# Editing an antibody Fv against a DUF3006 domain protein

The target was a DUF3006 domain-containing protein from Eubacteriales, possibly one domain of a longer chain.

Target sequence: MRGTVDRIENGIAVVETDDGMQEFAAVDGLCDGDVVEIADGVIVAIDRAEAEARRARMQARLDRMLKKKKT

Starting design: VH: DVKLVESGGGLVKPGGSLKLSCAASGFTFSSYSMSWVRQTPEKRLEWVAIITRDGNNKYYSDSVKGRFTISRDNAKNTLYLQMSSLKSEDTAMYYCTRSLDEYGKKPRKKYWGQGTSVTVSS VL: DIQMTQSPASLSASVGETVTITCRASGNINSKLAWYQQKQGKSPQLLVYNANKLLDGVPSRFSGSGSGTQYSLKINSLQPEDFGSYYCQHHFSLPPTFGGGTKLEIK

The two are predicted to dock like this:
Amino acid sequence: MRGTVDRIENGIAVVETDDGMQEFAAVDGLCDGDVVEIADGVIVAIDRAEAEARRARMQARLDRMLKKKKT
Amino acid sequence: DVKLVESGGGLVKPGGSLKLSCAASGFTFSSYSMSWVRQTPEKRLEWVAIITRDGNNKYYSDSVKGRFTISRDNAKNTLYLQMSSLKSEDTAMYYCTRSLDEYGKKPRKKYWGQGTSVTVSS
Amino acid sequence: DIQMTQSPASLSASVGETVTITCRASGNINSKLAWYQQKQGKSPQLLVYNANKLLDGVPSRFSGSGSGTQYSLKINSLQPEDFGSYYCQHHFSLPPTFGGGTKLEIK
């Protein structure tokens, strides 16, 4: 199962999944916005490349919006 | 139908090596993380190792770390456990299991094989 | 690592009775607890995940409860097919450790 970390509170990662928000034990180096792989209820991988790609797409959308506002 | 069939167990002397296989069918093998769980003669269940669906992340219990290697061949739909430096406390029935990570569209089921027996004895 | 303490180790009960098996975790597992049933000569079968979520096909006489470090499996109106061993396992962090098991024997 794949999900996106919404926030980390007191060692608990709140992750947005296809089944809604779910909680998992945070692992070392986990950050908000990270894409994670979950197996049997445990975070088993962090997909840094997908997290970076999502951030880049979001930044590109913002940049286009800001260009549109310049007259 | 999902099926997991373990093989490669047997009798081995302490310090010896053994490689277990788990043949998978009835599902897209490369879409699931896989694990080994063992059951001792005293009937205790012990988690052994897990490997991610792409094979890039592997985790081990402290009791087997450095002696066992989990691996998979997604082209052959096969999970492996290479065991080295075997000890008497490694005597157990070894099960392969598939992860539950198919939420939403299919019934949640945890699939286990029938097991393969490993006996470490002089 | 989180250790699971399961009790009782064995239990004898009659058909129609209600039994409760408990597991205590050495640290908070945030309701990430599974229950397994193992019948003689078979591999374990998952009954409950996330403390109280029954898998499809599990009879409603089974129920899981608990939070934090204390969890229970309750079997109402015990049936002959419920005979076997029961194990808890946390699935909160690695390693996902098992309890010691409970052997349920029908009188």

Numbering runs sequentially along each chain, not by an antibody scheme. All structures, and all gains and losses in binding, were computed rather than measured.

The starting Fv lay across the target's strands and adjoining loops. VH Thr52 and Tyr59 packed on target Val44, VL Leu94 on Val42, VL Phe92 on Ile12 and Ala25, and VH Tyr103 on Met1. VH Arg53, Arg108 and Lys110 formed salt bridges with target Glu37, Asp19 and Asp40, respectively. VL Asn30 and Lys32 hydrogen-bonded to Glu23.

Residues labelled VH or VL belong to the binder, and unlabelled ones to the target. Each variant was built on the incumbent, the best design so far.

## Variant 1

VH Arg108Ala, VL His91Lys and VL Leu94Gln were predicted to destabilize the complex severely. No reliable pose emerged. Alanine could not keep the Asp19 salt bridge, and glutamine put a polar group against Val42, either of which may have hurt.

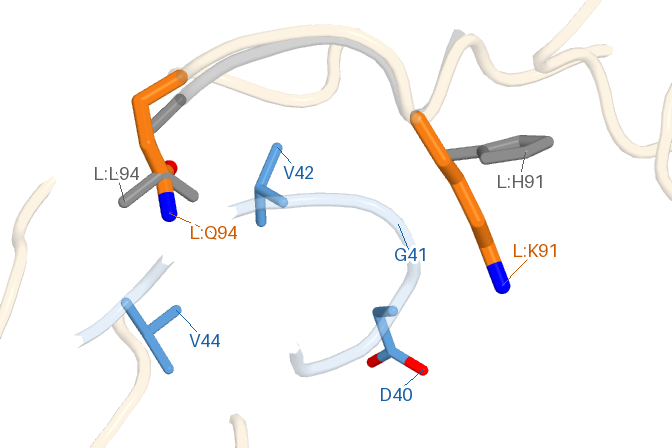
VL His91Lys and Leu94Gln with target Asp40, Gly41, Val42 and Val44 (old side chains gray, new orange, target blue). Here and below, any dashes link polar atoms that lie close in one sampled model; the text goes by what most predictions agree on, which may be fewer bonds.

## Variant 2

With VH Ser33Gly and VH Arg53Lys, computed binding went down. The pose became uncertain. Lysine kept the charge but may have paired less well with Glu37 than arginine's broad guanidinium, while glycine removed a light touch on Ala39.

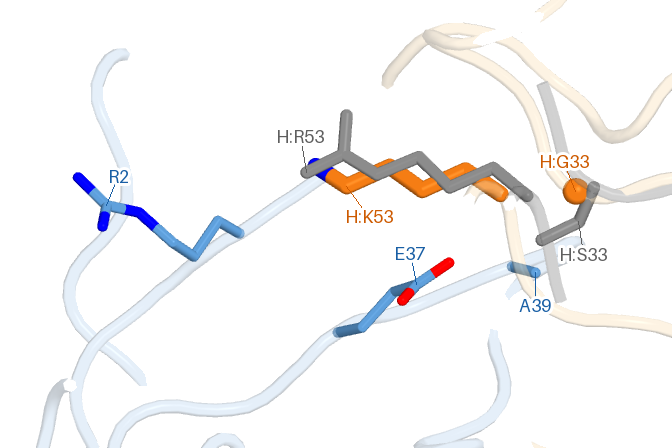
VH Arg53Lys and Ser33Gly with target Arg2, Glu37 and Ala39.

## Variant 3

VH Ile50Tyr with VL Asn30Lys made a poorer predicted binder. Its placement was unresolved. Tyrosine may have crowded Ala39 and Val44, which isoleucine only grazed, and lysine replaced a hydrogen-bond partner of Glu23.

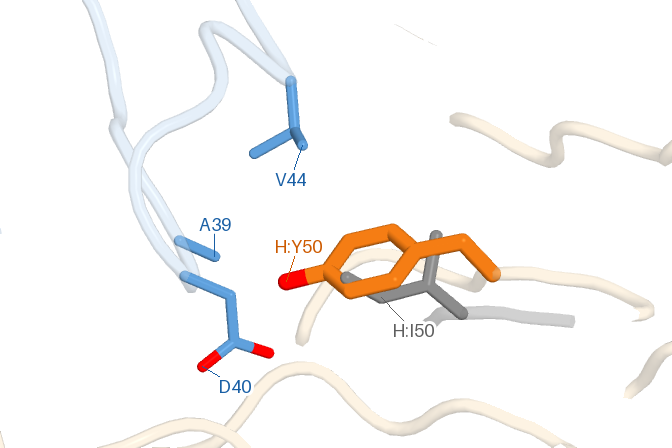
VH Ile50Tyr with target Ala39, Asp40 and Val44.

## Variant 4

VH Tyr103His and VL Phe92Trp were predicted to boost binding. Tryptophan kept the packing on Ile12 and Ala25 and added Phe24, suggesting that this patch suited a larger ring. Histidine gave up Met1 and lay loosely by Asp18 and Asp19. Their separate contributions were unknown, and both entered the incumbent.

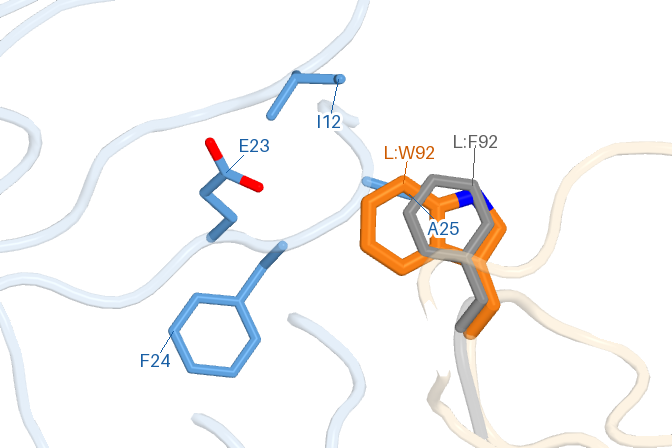
VL Phe92Trp with target Ile12, Glu23, Phe24 and Ala25.

## Variant 5

After VH Ser99Thr, VL Ser93Met and VL Leu94Ile, predicted affinity was much lower. The model found no dependable arrangement. The serines had skimmed Ala39, Asp40 and Val42, so added bulk, or altered branching against Val42, may have spoiled the fit.

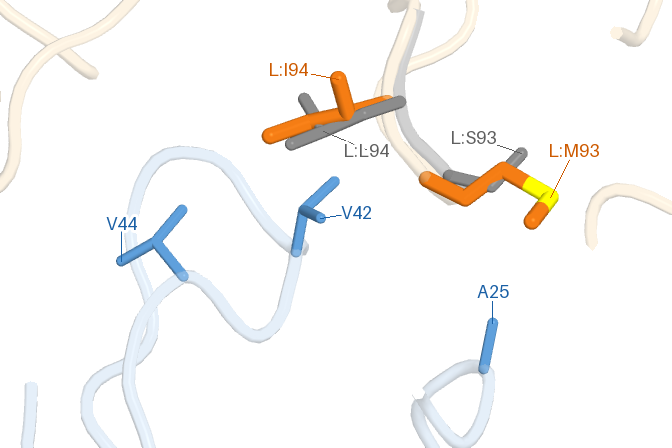
VL Ser93Met and Leu94Ile, superposed, with target Ala25, Val42 and Val44.

## Variant 6

With VH Asn57Lys, VH Gly104Asn and VL Ser93Gln, computed binding went up. VH Asn104 packed on Asp19, where glycine had offered a backbone hydrogen bond. VH Lys57 remained peripheral to Val44 and Ala45, and VL Gln93 brushed Ala25 as well as Val42. These modest changes did not clearly explain the gain. All three edits were carried forward.

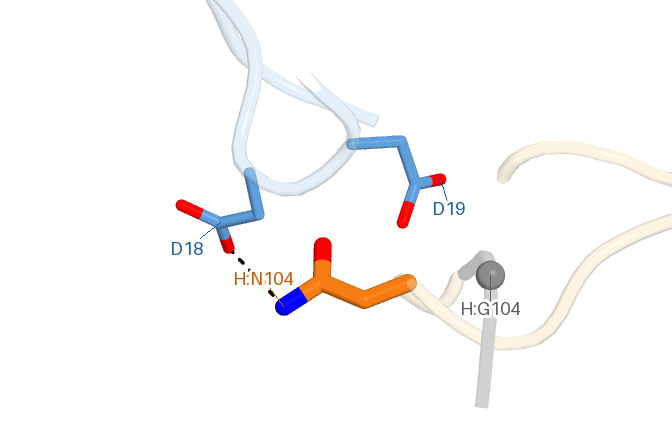
VH Gly104Asn, superposed, with target Asp18 and Asp19.

## Variant 7

VH Glu102Tyr and VL His91Tyr were predicted to diminish binding sharply. No trustworthy pose remained. The old side chains had only grazed the target, at Met1 and at Asp40 to Val42 respectively, so lost contacts explained little.

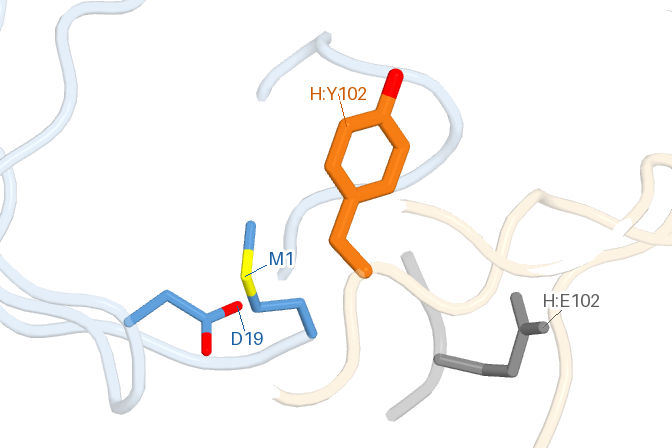
VH Glu102Tyr, superposed, with target Met1 and Asp19.

## Variant 8

VH Glu102Tyr, VH Asn104Asp and VL Pro96Phe gave a far poorer predicted binder. Yet VH Tyr102 packed on Met1, VL Phe96 reached Asp40 and Val42, and neighbouring VH residues gained contacts with Glu37 and Arg2. VH Asp104 lost its hold on Asp19, plausibly through charge repulsion. New contacts did not guarantee improvement.

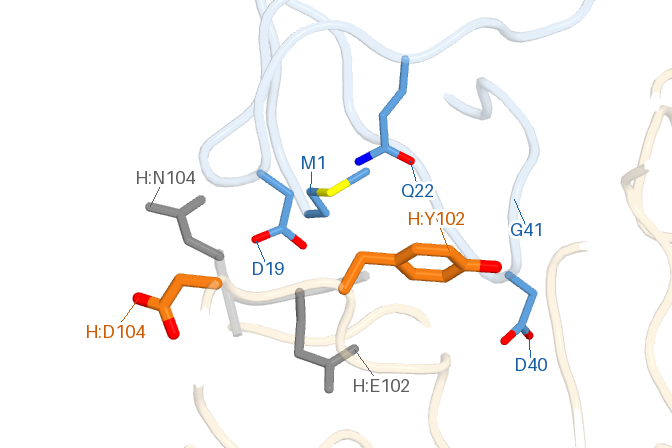
VH Glu102Tyr and Asn104Asp, superposed, with target Met1, Asp19, Gln22, Asp40 and Gly41.

## Variant 9

With VH Thr52Gln, VL Trp92Ile and VL Leu94Met, computed binding went down steeply. The pose was unreliable. All three positions had packed on hydrophobic target residues, and isoleucine probably could not span Ile12, Phe24 and Ala25 as tryptophan had.

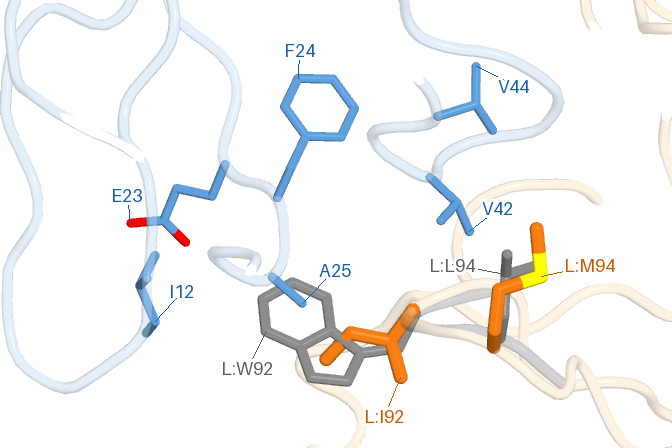
VL Trp92Ile and Leu94Met, superposed, with target Ile12, Glu23, Phe24, Ala25, Val42 and Val44.

## Variant 10

VH Thr52Asp, VH Ser99Asn and VH Asp101Phe were predicted to destabilize the complex greatly. Docking was indeterminate. A carboxylate likely suited Val44 less than threonine had, and asparagine may have crowded Ala39. VH Asp101 had made no lasting contact.

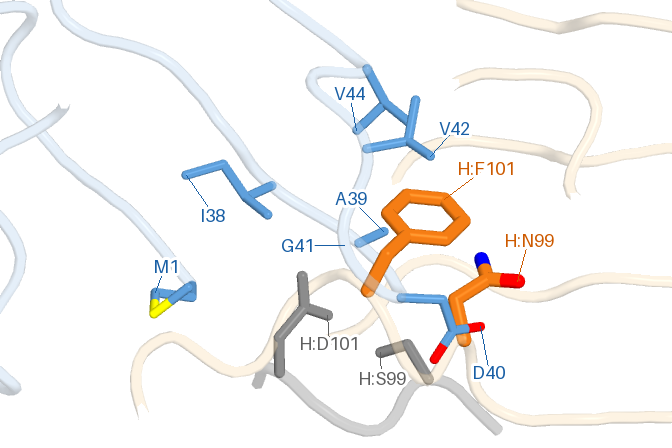
VH Asp101Phe and Ser99Asn, superposed, with target Met1, Ile38 to Val42, and Val44.

## Variant 11

For VH Lys57Thr, VH Asp101Ile and VH Lys106Arg, predicted affinity was far lower. No pose was convincing. Only VH Lys57 had touched the target, lightly, so the contacts offered no explanation; CDR-H3 may have changed shape.

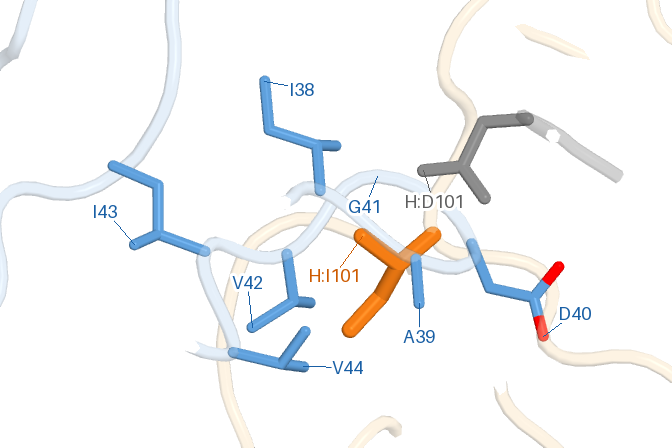
VH Asp101Ile, superposed, with target Ile38 to Val44.

## Variant 12

VH Arg53Ser, VH Ser99Asn and VL Leu94Arg were predicted to diminish binding heavily. The Fv had no assured position. Serine could not form the Glu37 salt bridge, and arginine brought charge to hydrophobic Val42, both plausible costs.

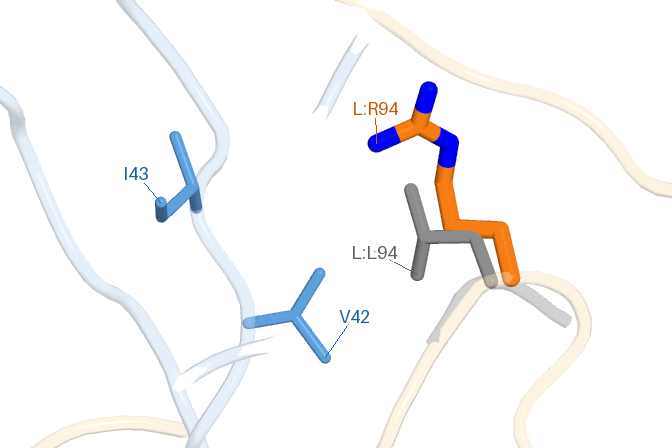
VL Leu94Arg, superposed, with target Val42 and Ile43.

## Variant 13

VH Thr52Tyr, VH Asp101Tyr and VL Leu94Met made a much poorer predicted binder. Its geometry stayed in doubt. Replacing the side chains on Val44 and Val42 together may have disrupted packing along that strand.

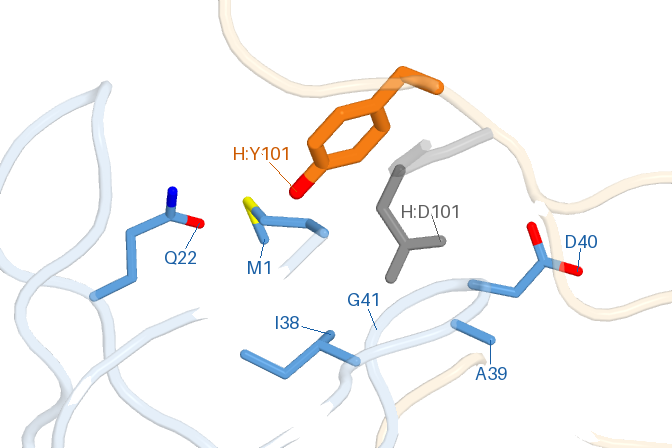
VH Asp101Tyr, superposed, with target Met1, Gln22 and Ile38 to Gly41.

## Variant 14

With VH Ser99Arg, VH Asn104His and VL Trp92Leu, computed binding dropped a long way. The model settled on no clear pose. Leucine offered less surface to the Ile12 patch, arginine may not have fitted beside Ala39, and histidine replaced Asp19's packing partner.

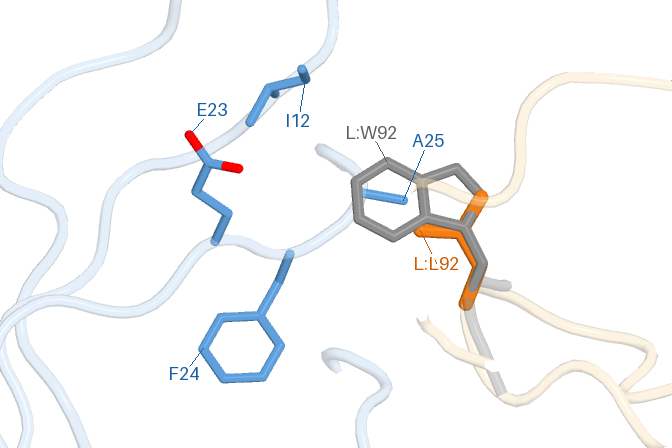
VL Trp92Leu, superposed, with target Ile12, Glu23, Phe24 and Ala25.

## Variant 15

VH Arg98Pro, VL Lys32Phe and VL Leu94Phe were predicted to destabilize the complex strongly. Placement was again uncertain. Phenylalanine could not replace lysine's hydrogen bond to the Glu23 backbone and may have been too bulky at Val42. Proline may have distorted the base of CDR-H3.

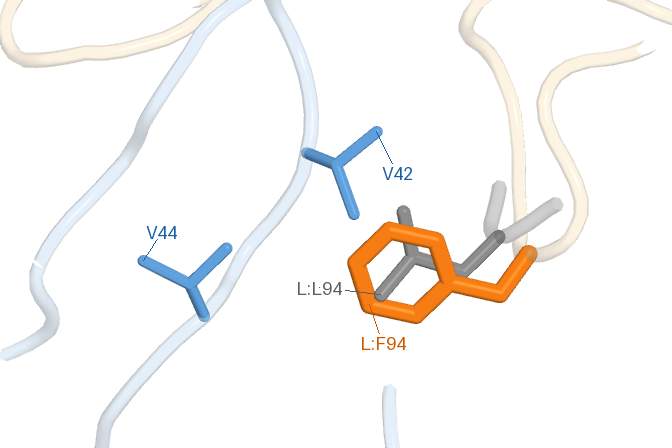
VL Leu94Phe, superposed, with target Val42 and Val44.

## Variant 16

VH Leu100Thr, VH Glu102Tyr and VL His91Tyr were predicted to boost binding greatly. VH Thr100 kept the hydrogen bond to Asp40 and added backbone-to-backbone bonding. VH Tyr102 packed on Asp40 and Gly41 instead of grazing Met1, while VL Tyr91 remained marginal. Nearby, VH Asp101 bonded to the Met1 backbone and VH His103 to Asp18.

Variant 7 had differed only in keeping VH Leu100, so threonine made the difference alongside these tyrosines, perhaps by letting CDR-H3 settle against Asp40. It was never tried alone. All three edits joined the incumbent.

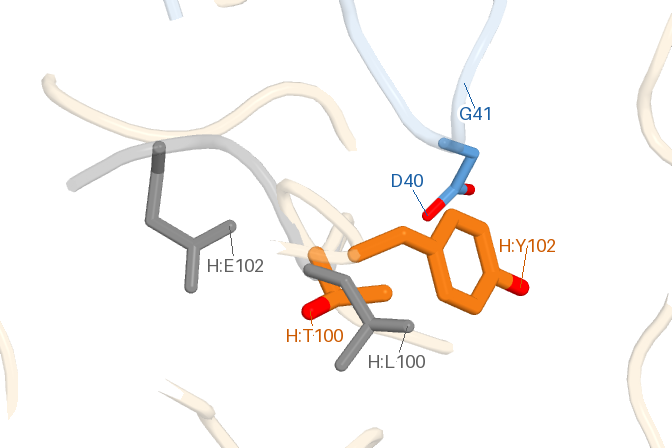
VH Glu102Tyr and Leu100Thr, superposed, with target Asp40 and Gly41.

## Variant 17

With VH Tyr59Ser and VH Asp101Glu, predicted affinity was much lower. No credible pose was found. Serine was probably too short to reproduce tyrosine's packing and backbone hydrogen bond at Val44, and the longer glutamate may have fitted Met1 poorly.

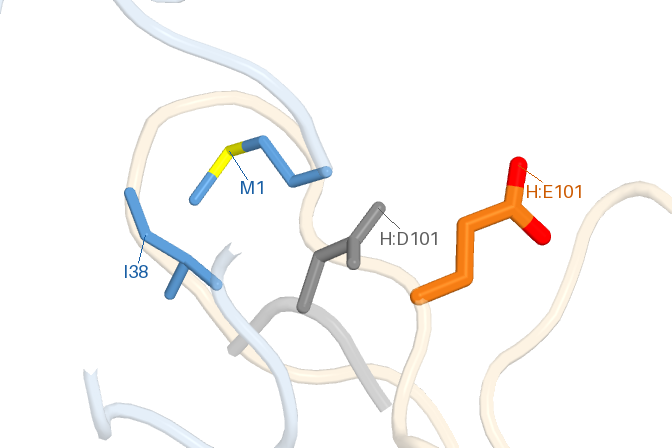
VH Asp101Glu with target Met1 and Ile38.

## The final design

Variant 16 was the best design, a far better predicted binder than the start, with a confidently modelled interface. It carried VH Asn57Lys, Leu100Thr, Glu102Tyr, Tyr103His and Gly104Asn, plus VL His91Tyr, Phe92Trp and Ser93Gln.

Final sequences: VH: DVKLVESGGGLVKPGGSLKLSCAASGFTFSSYSMSWVRQTPEKRLEWVAIITRDGNKKYYSDSVKGRFTISRDNAKNTLYLQMSSLKSEDTAMYYCTRSTDYHNKKPRKKYWGQGTSVTVSS VL: DIQMTQSPASLSASVGETVTITCRASGNINSKLAWYQQKQGKSPQLLVYNANKLLDGVPSRFSGSGSGTQYSLKINSLQPEDFGSYYCQHYWQLPPTFGGGTKLEIK

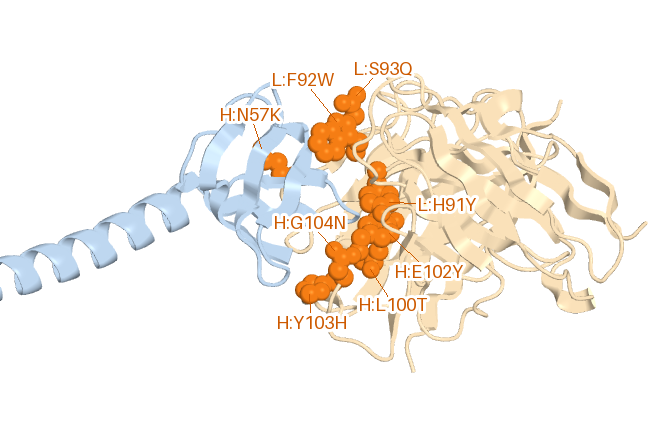
The whole final complex, with the target pale blue, the binder pale orange and side chains differing from the start as orange spheres.

## What this target wants

Because edits came in groups, most single-position preferences remained inferences.

The predictions favored a broad aromatic, VL Trp92, over Ile12, Phe24 and Ala25, with VL Leu94 on Val42 and VH Thr52 and Tyr59 on Val44. Around these, they favored positive partners for Glu37 and Asp40 (VH Arg53 and Lys110) and hydrogen-bond donors for Glu23 (VL Asn30 and Lys32).

In CDR-H3, they favored small VH Ser99 against Ala39, VH Thr100 paired with Tyr102 at Asp40 and Gly41, and VH Asp101 at Met1. Polar VH His103 and Asn104 hydrogen-bonded to Asp18 and Asp19.

Predicted binding fell in every variant that replaced VL Leu94 or VH Thr52, Arg53, Ser99 or Asp101. The predictions also argued against aliphatic residues at VL 92, an acid at VH 104 facing Asp19, and tyrosine at VH 102 while VH 100 was still leucine.